The starting design is a 66-residue minibinder that lays its first two helices against a largely helical face of its target, a YdhG-like domain-containing protein from Flavobacteriales.

Target sequence: MNLESVIEKRGEHCAEELRFTRNLILSSHLGINESIKYGLPFFSLKRIMAYMDVQKGKPIVAFMNGTKFGELSKELDFTGRKRVGHFSLANLNEKRHEILCALIDVAIEYDLGNH

Starting binder: MERLSEAERETRREAYFELFEMAKTASPEFKARIDLAMDRIYDRMTKEIGEEQFNELLQEVLDELQ

All structures and binding outcomes here are predictions, with no experimental measurement behind them.

The binder's Leu19, Met22, Phe30, Arg33, Ile34 and Ala37 gather around the target's Phe20, next to the acidic target residues Glu16 and Glu17. Farther along helix 2, binder Arg40 and Arg44 reach target Ser28 and Asp105. Beyond them, a target loop presents Leu30 to the binder's Leu4, Arg12, Met45 and Glu48. Each mutant is made from, and compared with, the best design so far, called the parent.

R40V, in helix 2, is predicted to be very harmful. The parent's arginine hydrogen-bonds to target Ser28, lies against Cys101 and forms a salt bridge with Asp105. Valine only grazes Asp105, and is probably too short, as well as too nonpolar, to stand in for it.

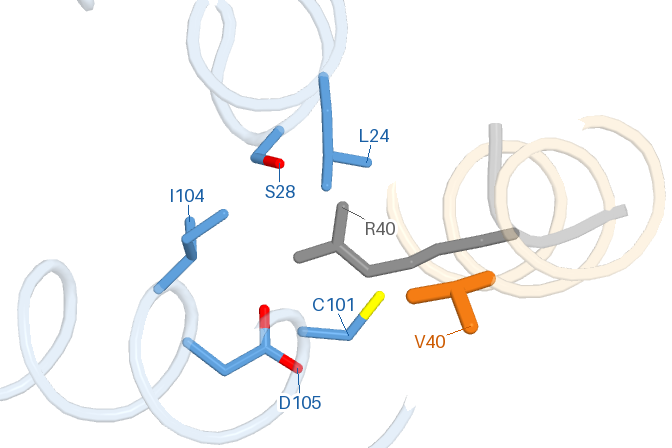
R40V, with the old side chain in gray, the new one in orange, and target residues including Ser28, Cys101 and Asp105 in blue. In every panel, a dashed line is a polar contact in that particular model; a bond that most other predictions lack is treated as absent in the text.

With M22R and E48L together, predicted binding is much weaker. In the parent, Met22 of helix 1 rests against target Glu16, Arg19 and Phe20, and Glu48 of helix 2 touches target Leu30. The mutant cannot be placed reliably, so its contacts are unknown. A new positive charge beside Arg19 and Phe20 could be unwelcome, but either swap may be responsible.

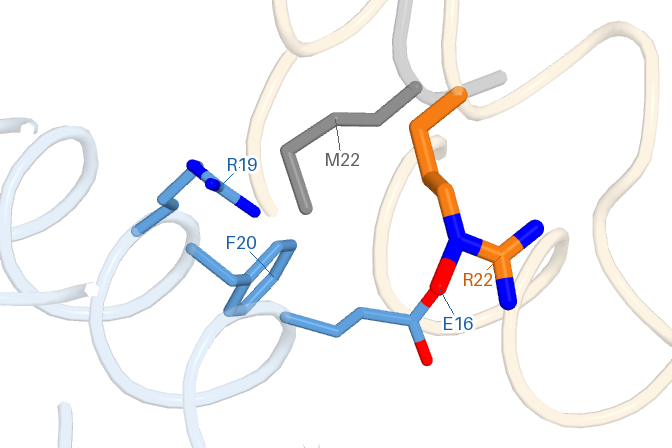
M22R beside target Glu16, Arg19 and Phe20.

F30R comes out behind in the prediction. The phenylalanine, on helix 2, leans on target Glu16 and Phe20. Arginine forms salt bridges with Glu16 and Glu17 but lets go of Phe20. Charges at a protein surface are already well solvated by water, so pairing them may not repay the loss of a hydrophobic contact.

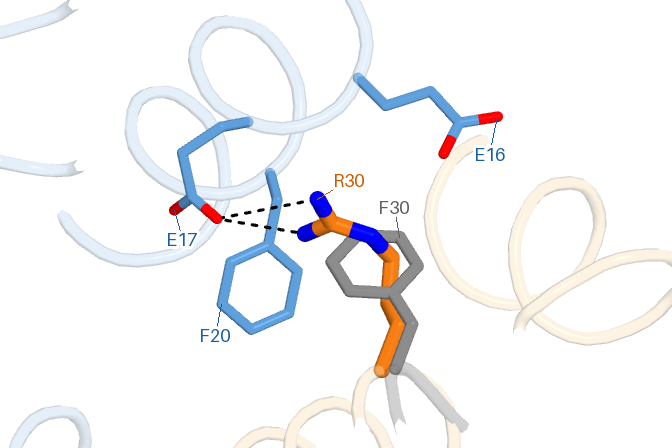
F30R with target Glu16, Glu17 and Phe20.

The pair R12K and R33E is predicted to diminish binding greatly. The parent's Arg12, in helix 1, hydrogen-bonds to the target backbone at Leu26, His29, Leu30 and Ile32. Its Arg33, in helix 2, pairs with target Glu17 and lies along Phe20, Leu92 and His97. No dependable arrangement emerges for the mutant. Lysine lacks arginine's broad hydrogen-bonding tip, and glutamate might repel Glu17, but these possibilities cannot be separated.

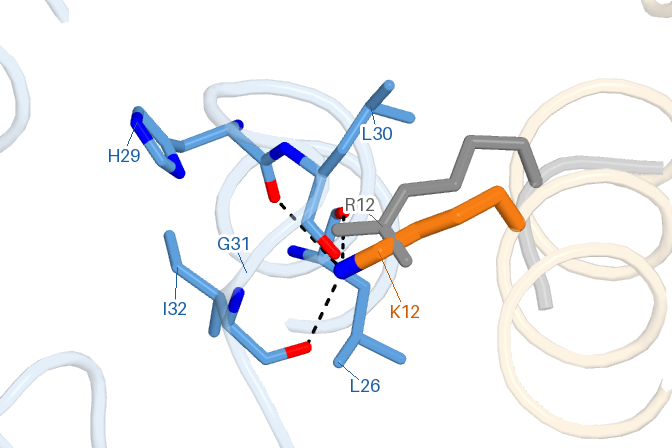
R12K near target Leu26 and the loop from His29 to Ile32.

Predicted binding is reduced by A37S with R40M. On helix 2, Ala37 touches target Phe20, whereas serine hydrogen-bonds to His97 instead. Methionine at binder position 40 reaches target Leu24 and Cys101 but gives up the polar links to Ser28 and Asp105. The setback is smaller than with R40V, perhaps because a long side chain preserves some packing, though the serine clouds that comparison.

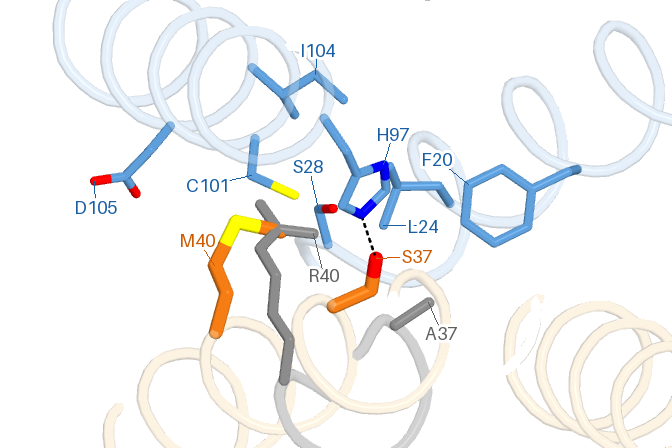
R40M and A37S among target Phe20, Leu24, Ser28, His97, Cys101 and Asp105.

R40I falls far behind the parent in the prediction. The complex is too uncertain to inspect, but isoleucine, like valine, branches close to the backbone and can reproduce neither the hydrogen bond to target Ser28 nor the salt bridge to Asp105. The site seems to reward both reach and positive charge.

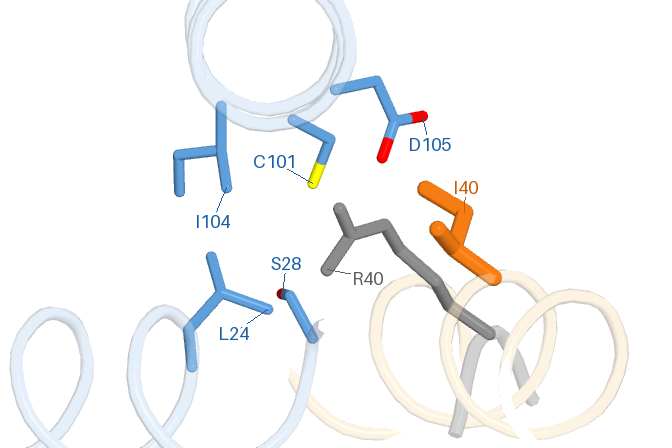
R40I facing target Ser28, Cys101 and Asp105.

Combining F30Y with R44H is predicted to be harmful. Tyrosine keeps the ring's contacts with target Glu16 and Phe20 and adds a hydrogen bond to Glu17. Farther along helix 2, Arg44 had a hydrogen bond to the backbone of target Ser28 and a salt bridge to Asp105, and histidine scarcely reaches either. That loss is the likelier cause, although neither swap is tested alone.

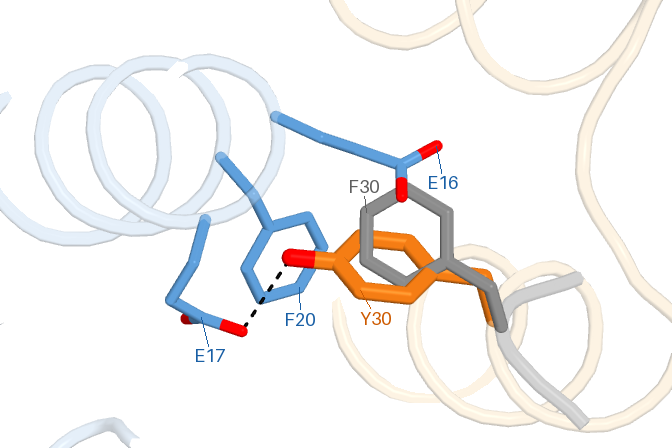
F30Y next to target Glu16, Glu17 and Phe20.

M22V leaves predicted binding much weaker. Methionine stretches from helix 1 to target Glu16, Arg19 and Phe20, while the valine mutant finds no trustworthy placement. Valine is hydrophobic too, but shorter and less suited to a helix. Together with the mutant containing M22R, this suggests that the position needs both length and nonpolar character.

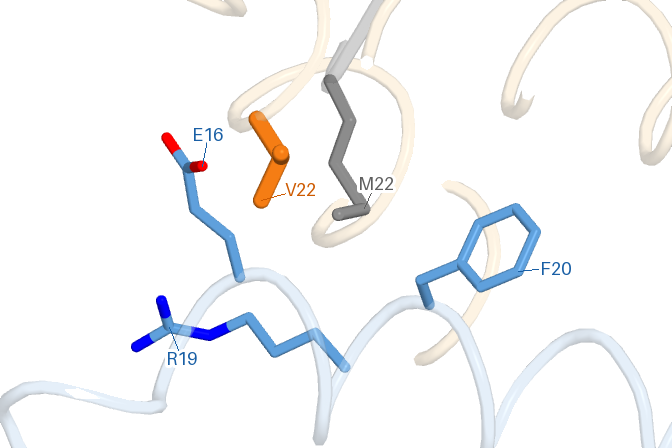
M22V alongside target Glu16, Arg19 and Phe20.

A37R is predicted to diminish binding severely. The parent's alanine fits its methyl group against target Phe20, in the middle of the interface. The mutant has no reliable bound structure, but a plausible reading is that arginine is too bulky for a spot where the two proteins approach so closely.

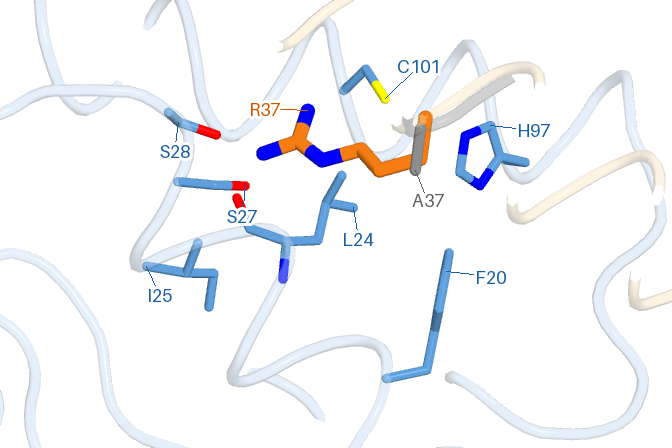
A37R laid onto the parent's pose, amid target Phe20, Leu24, Ser28, His97 and Cys101.

With R3D and R33N, predicted binding is essentially unchanged. Binder position 3, in the opening loop, makes no lasting target contact before or after. Asparagine at position 33 loses the salt bridge to target Glu17, but stays against Phe20 and hydrogen-bonds to the backbone of Leu92. That salt bridge therefore appears replaceable. Neither swap is kept, and the starting design remains the parent.

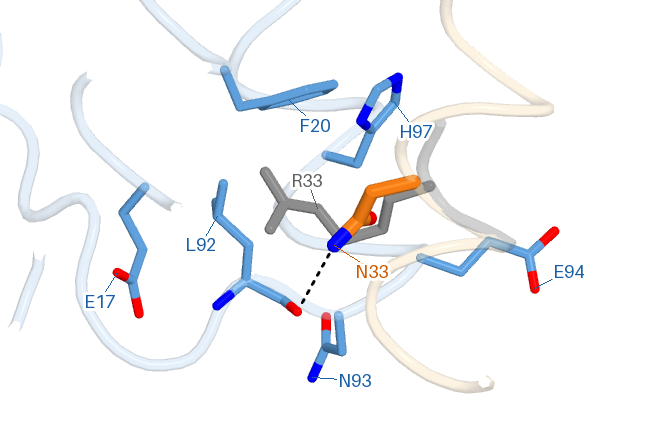
R33N among target Glu17, Phe20, Leu92 and His97.

R12F with R33L comes out ahead in the prediction. Phenylalanine abandons the arginine's hydrogen bonds to the target backbone and settles against Ser27 and Leu30. Leucine gives up target Glu17 and Phe20 and lies along Leu92, Asn93, Glu94 and His97. Elsewhere, binder Glu8, Ala15 and Glu48 gain contacts with target Gly31, Leu26 and His29, respectively. Nonpolar packing may be repaying the lost polar bonds, though the credit cannot be divided. Both swaps pass into the new parent.

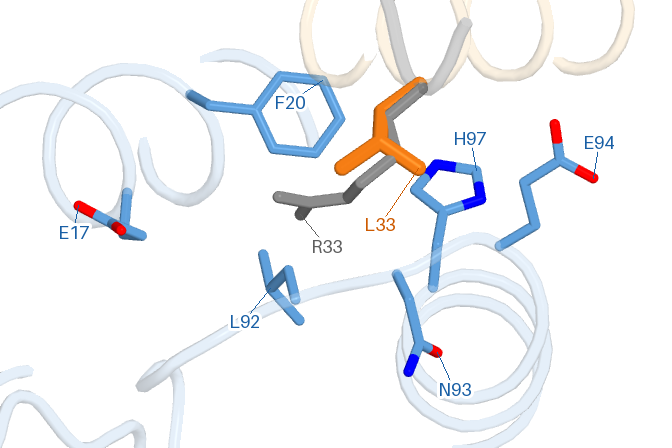
R33L with target Glu17, Phe20, Leu92 to Glu94, and His97.

F30M is predicted to boost binding. In this parent, Phe30 touches target Glu16, Glu17 and Phe20. Methionine keeps Glu16 and Phe20, and the binder's Leu33 now reaches Phe20 as well. A flexible hydrophobic chain may let its neighbors fit around the target's ring more snugly. Met30 is carried forward.

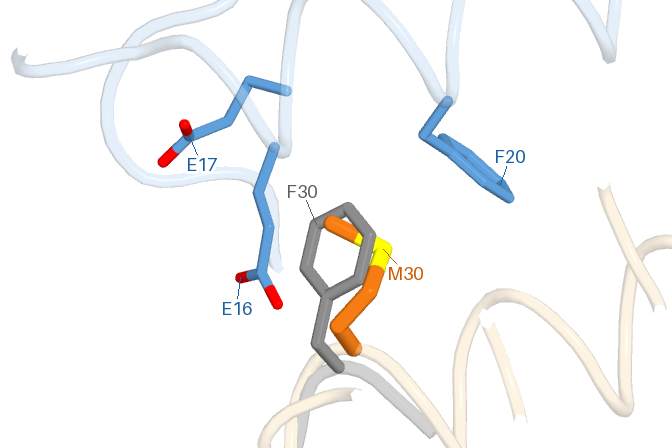
F30M against target Glu16, Glu17 and Phe20.

Predicted binding is weaker after I41Q. The isoleucine, on helix 2, rests on target Ser27. Glutamine retains that contact and adds hydrogen bonds to Ser27 and the backbone of Leu24, while binder Leu36 loses touch with target His97. An amide must shed water to enter an interface, and the new bonds may not cover that cost.

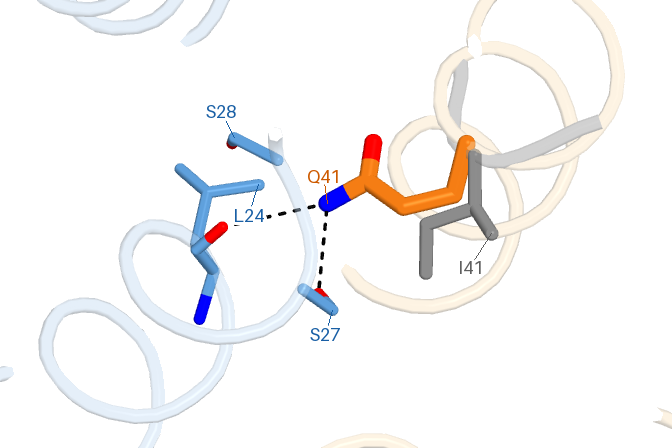
I41Q near target Leu24, Ser27 and Ser28.

M30K is predicted to be strongly harmful. Lysine exchanges methionine's packing against target Glu16 and Phe20 for a salt bridge with Glu16, and binder Leu33 also slips off Phe20. This echoes F30R: despite the nearby acids, covering the aromatic ring seems to matter more than complementing the charge.

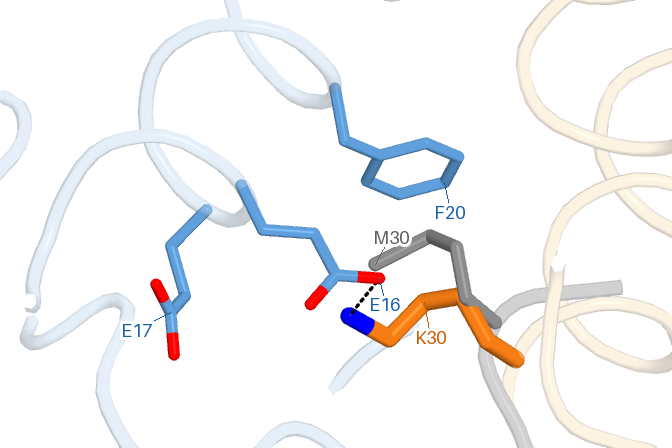
M30K beside target Glu16, Glu17 and Phe20.

I41S comes out behind in the prediction. Serine still touches target Ser27 and adds a hydrogen bond to its backbone, while binder Glu14 and Glu18 gain salt bridges to target Arg22. These gains do not explain the result. Since both a small and a larger polar residue fare worse, isoleucine's hydrophobic bulk is probably what counts.

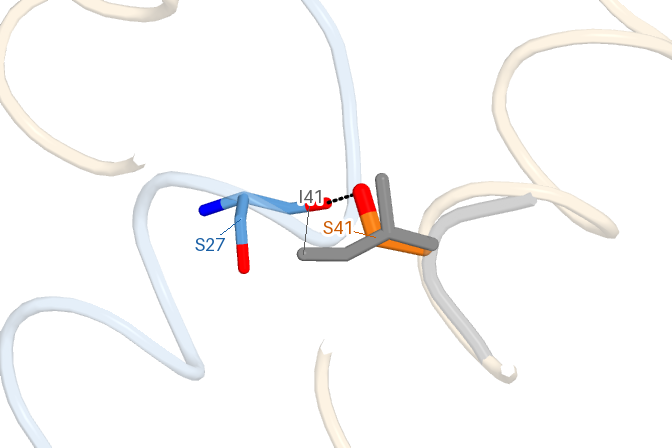
I41S next to target Ser27.

With R40E, predicted binding is sharply reduced. The arginine's contacts with target Ser28 and Cys101 disappear, and a negative charge now sits close to Asp105, its former salt-bridge partner. Repulsion likely adds to the penalty already seen whenever this arginine is removed.

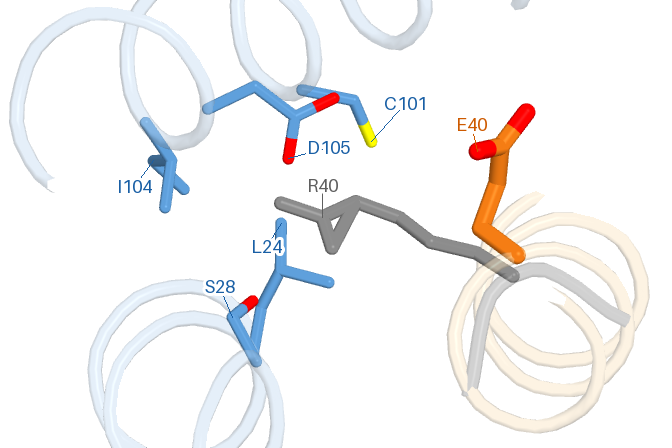
R40E opposite target Ser28, Cys101 and Asp105.

L33R together with E48D is predicted to be helpful. The restored arginine drops leucine's contacts with target Asn93 and Glu94, keeps Phe20, Leu92 and His97, and adds a salt bridge to Glu17 and a hydrogen bond to His97. At binder position 48, the shorter aspartate loses glutamate's hydrogen bond to target His29 and only brushes that residue. The contacts point toward Arg33, without isolating it, and hint that the earlier gain owed more to Phe12 than to Leu33. This mutant becomes the parent.

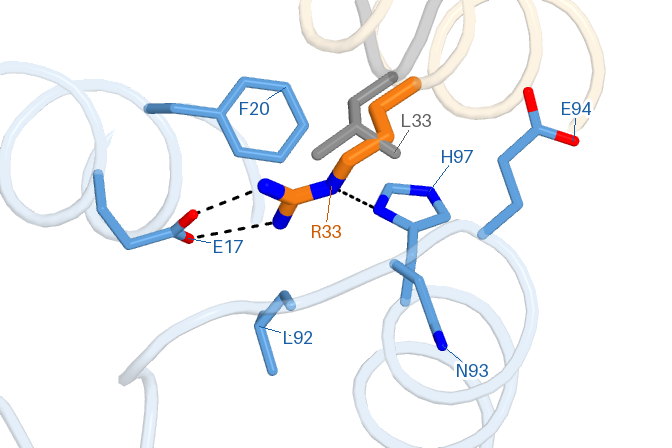
L33R amid target Glu17, Phe20, Leu92 and His97.

Predicted binding is far weaker with F12Y and A37L. Tyrosine keeps phenylalanine's contact with target Leu30 but not with Ser27. Leucine extends past target Phe20 to Asn23 and Leu24, while binder Glu8, Ala15 and Leu36 lose their respective contacts with target Gly31, Leu26 and Glu94. Extra bulk at position 37 may shift the binder, as would fit A37R, but the tyrosine could also contribute.

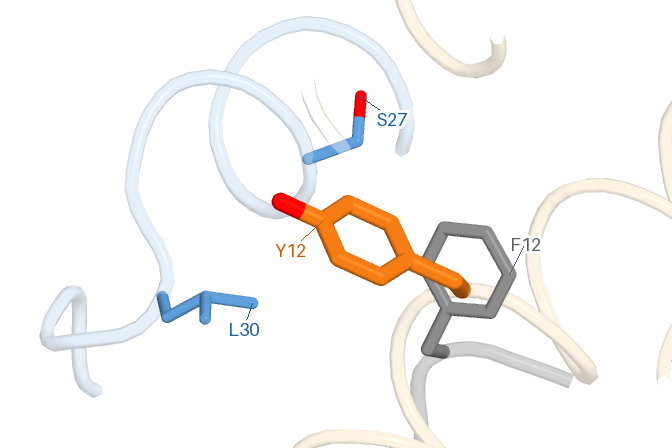
F12Y by target Ser27 and Leu30, with the parent laid onto the mutant's pose.

A15Y with M45P lands far behind in the prediction. On helix 1, Ala15 nestles against target Asn23, Leu26 and Ser27. Tyrosine keeps the latter two and makes a backbone hydrogen bond with Asn23, but nearby contacts rearrange, and binder Leu4 leaves target Leu30. Proline loses Met45's contact with Leu30 and, lacking a backbone amide hydrogen, may distort helix 2. Crowding, distortion or both could account for the outcome.

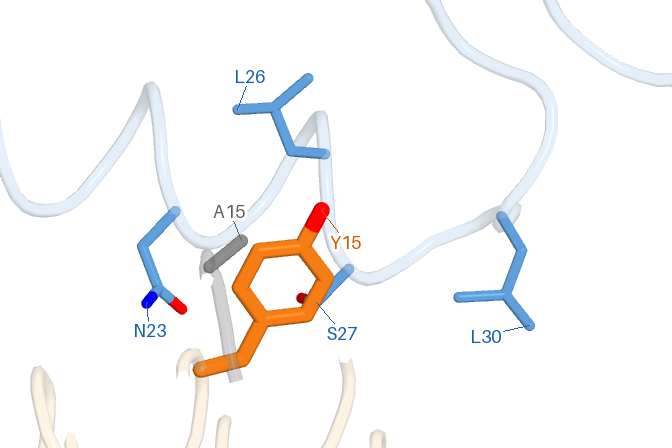
A15Y among target Asn23, Leu26, Ser27 and Leu30.

The best design overall carries R12F, F30M and E48D, with position 33 back at its original arginine. Its predicted binding is much stronger than that of the starting design, and its interface is modelled with confidence.

Final binder: MERLSEAERETFREAYFELFEMAKTASPEMKARIDLAMDRIYDRMTKDIGEEQFNELLQEVLDELQ

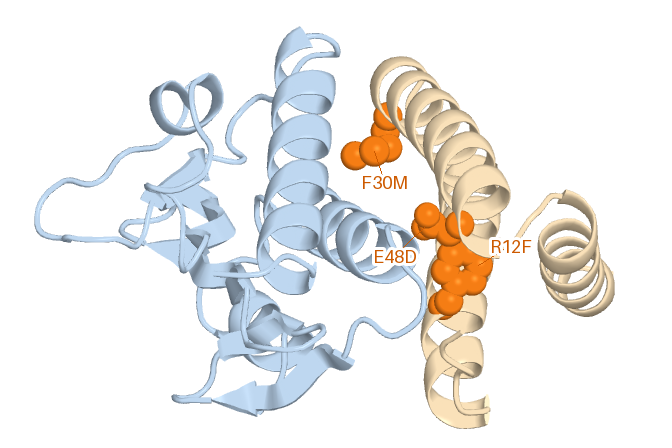
The final complex, with the target in pale blue, the binder in pale orange, and side chains that differ from the start as orange spheres.

The predictions favor a binder that encloses target Phe20 in well-fitted nonpolar side chains. Alongside the binder's Leu19 and Ile34, that means a long methionine at 22, methionine in preference to phenylalanine at 30, and a small alanine at 37. Around target Ser27 and Leu30, they favor hydrophobic Ile41 on the binder, accompanied by Phe12, Ala15 and Met45, although the evidence for those three comes only from paired swaps.

The clearest polar preference is for binder Arg40, which spans target Ser28, Cys101 and Asp105, probably with support from binder Arg44. Position 33 is more tolerant: arginine suits target Glu17 and His97, but asparagine and leucine also appear in mutants that hold up in the prediction.

The predictions argue against replacing Arg40, shortening Met22, adding bulk at 37, putting a positive charge at 30 or making 41 polar, and less certainly against proline within helix 2. On this surface, a new hydrogen bond or salt bridge is not expected to make up for lost hydrophobic cover at target Phe20 or Ser27.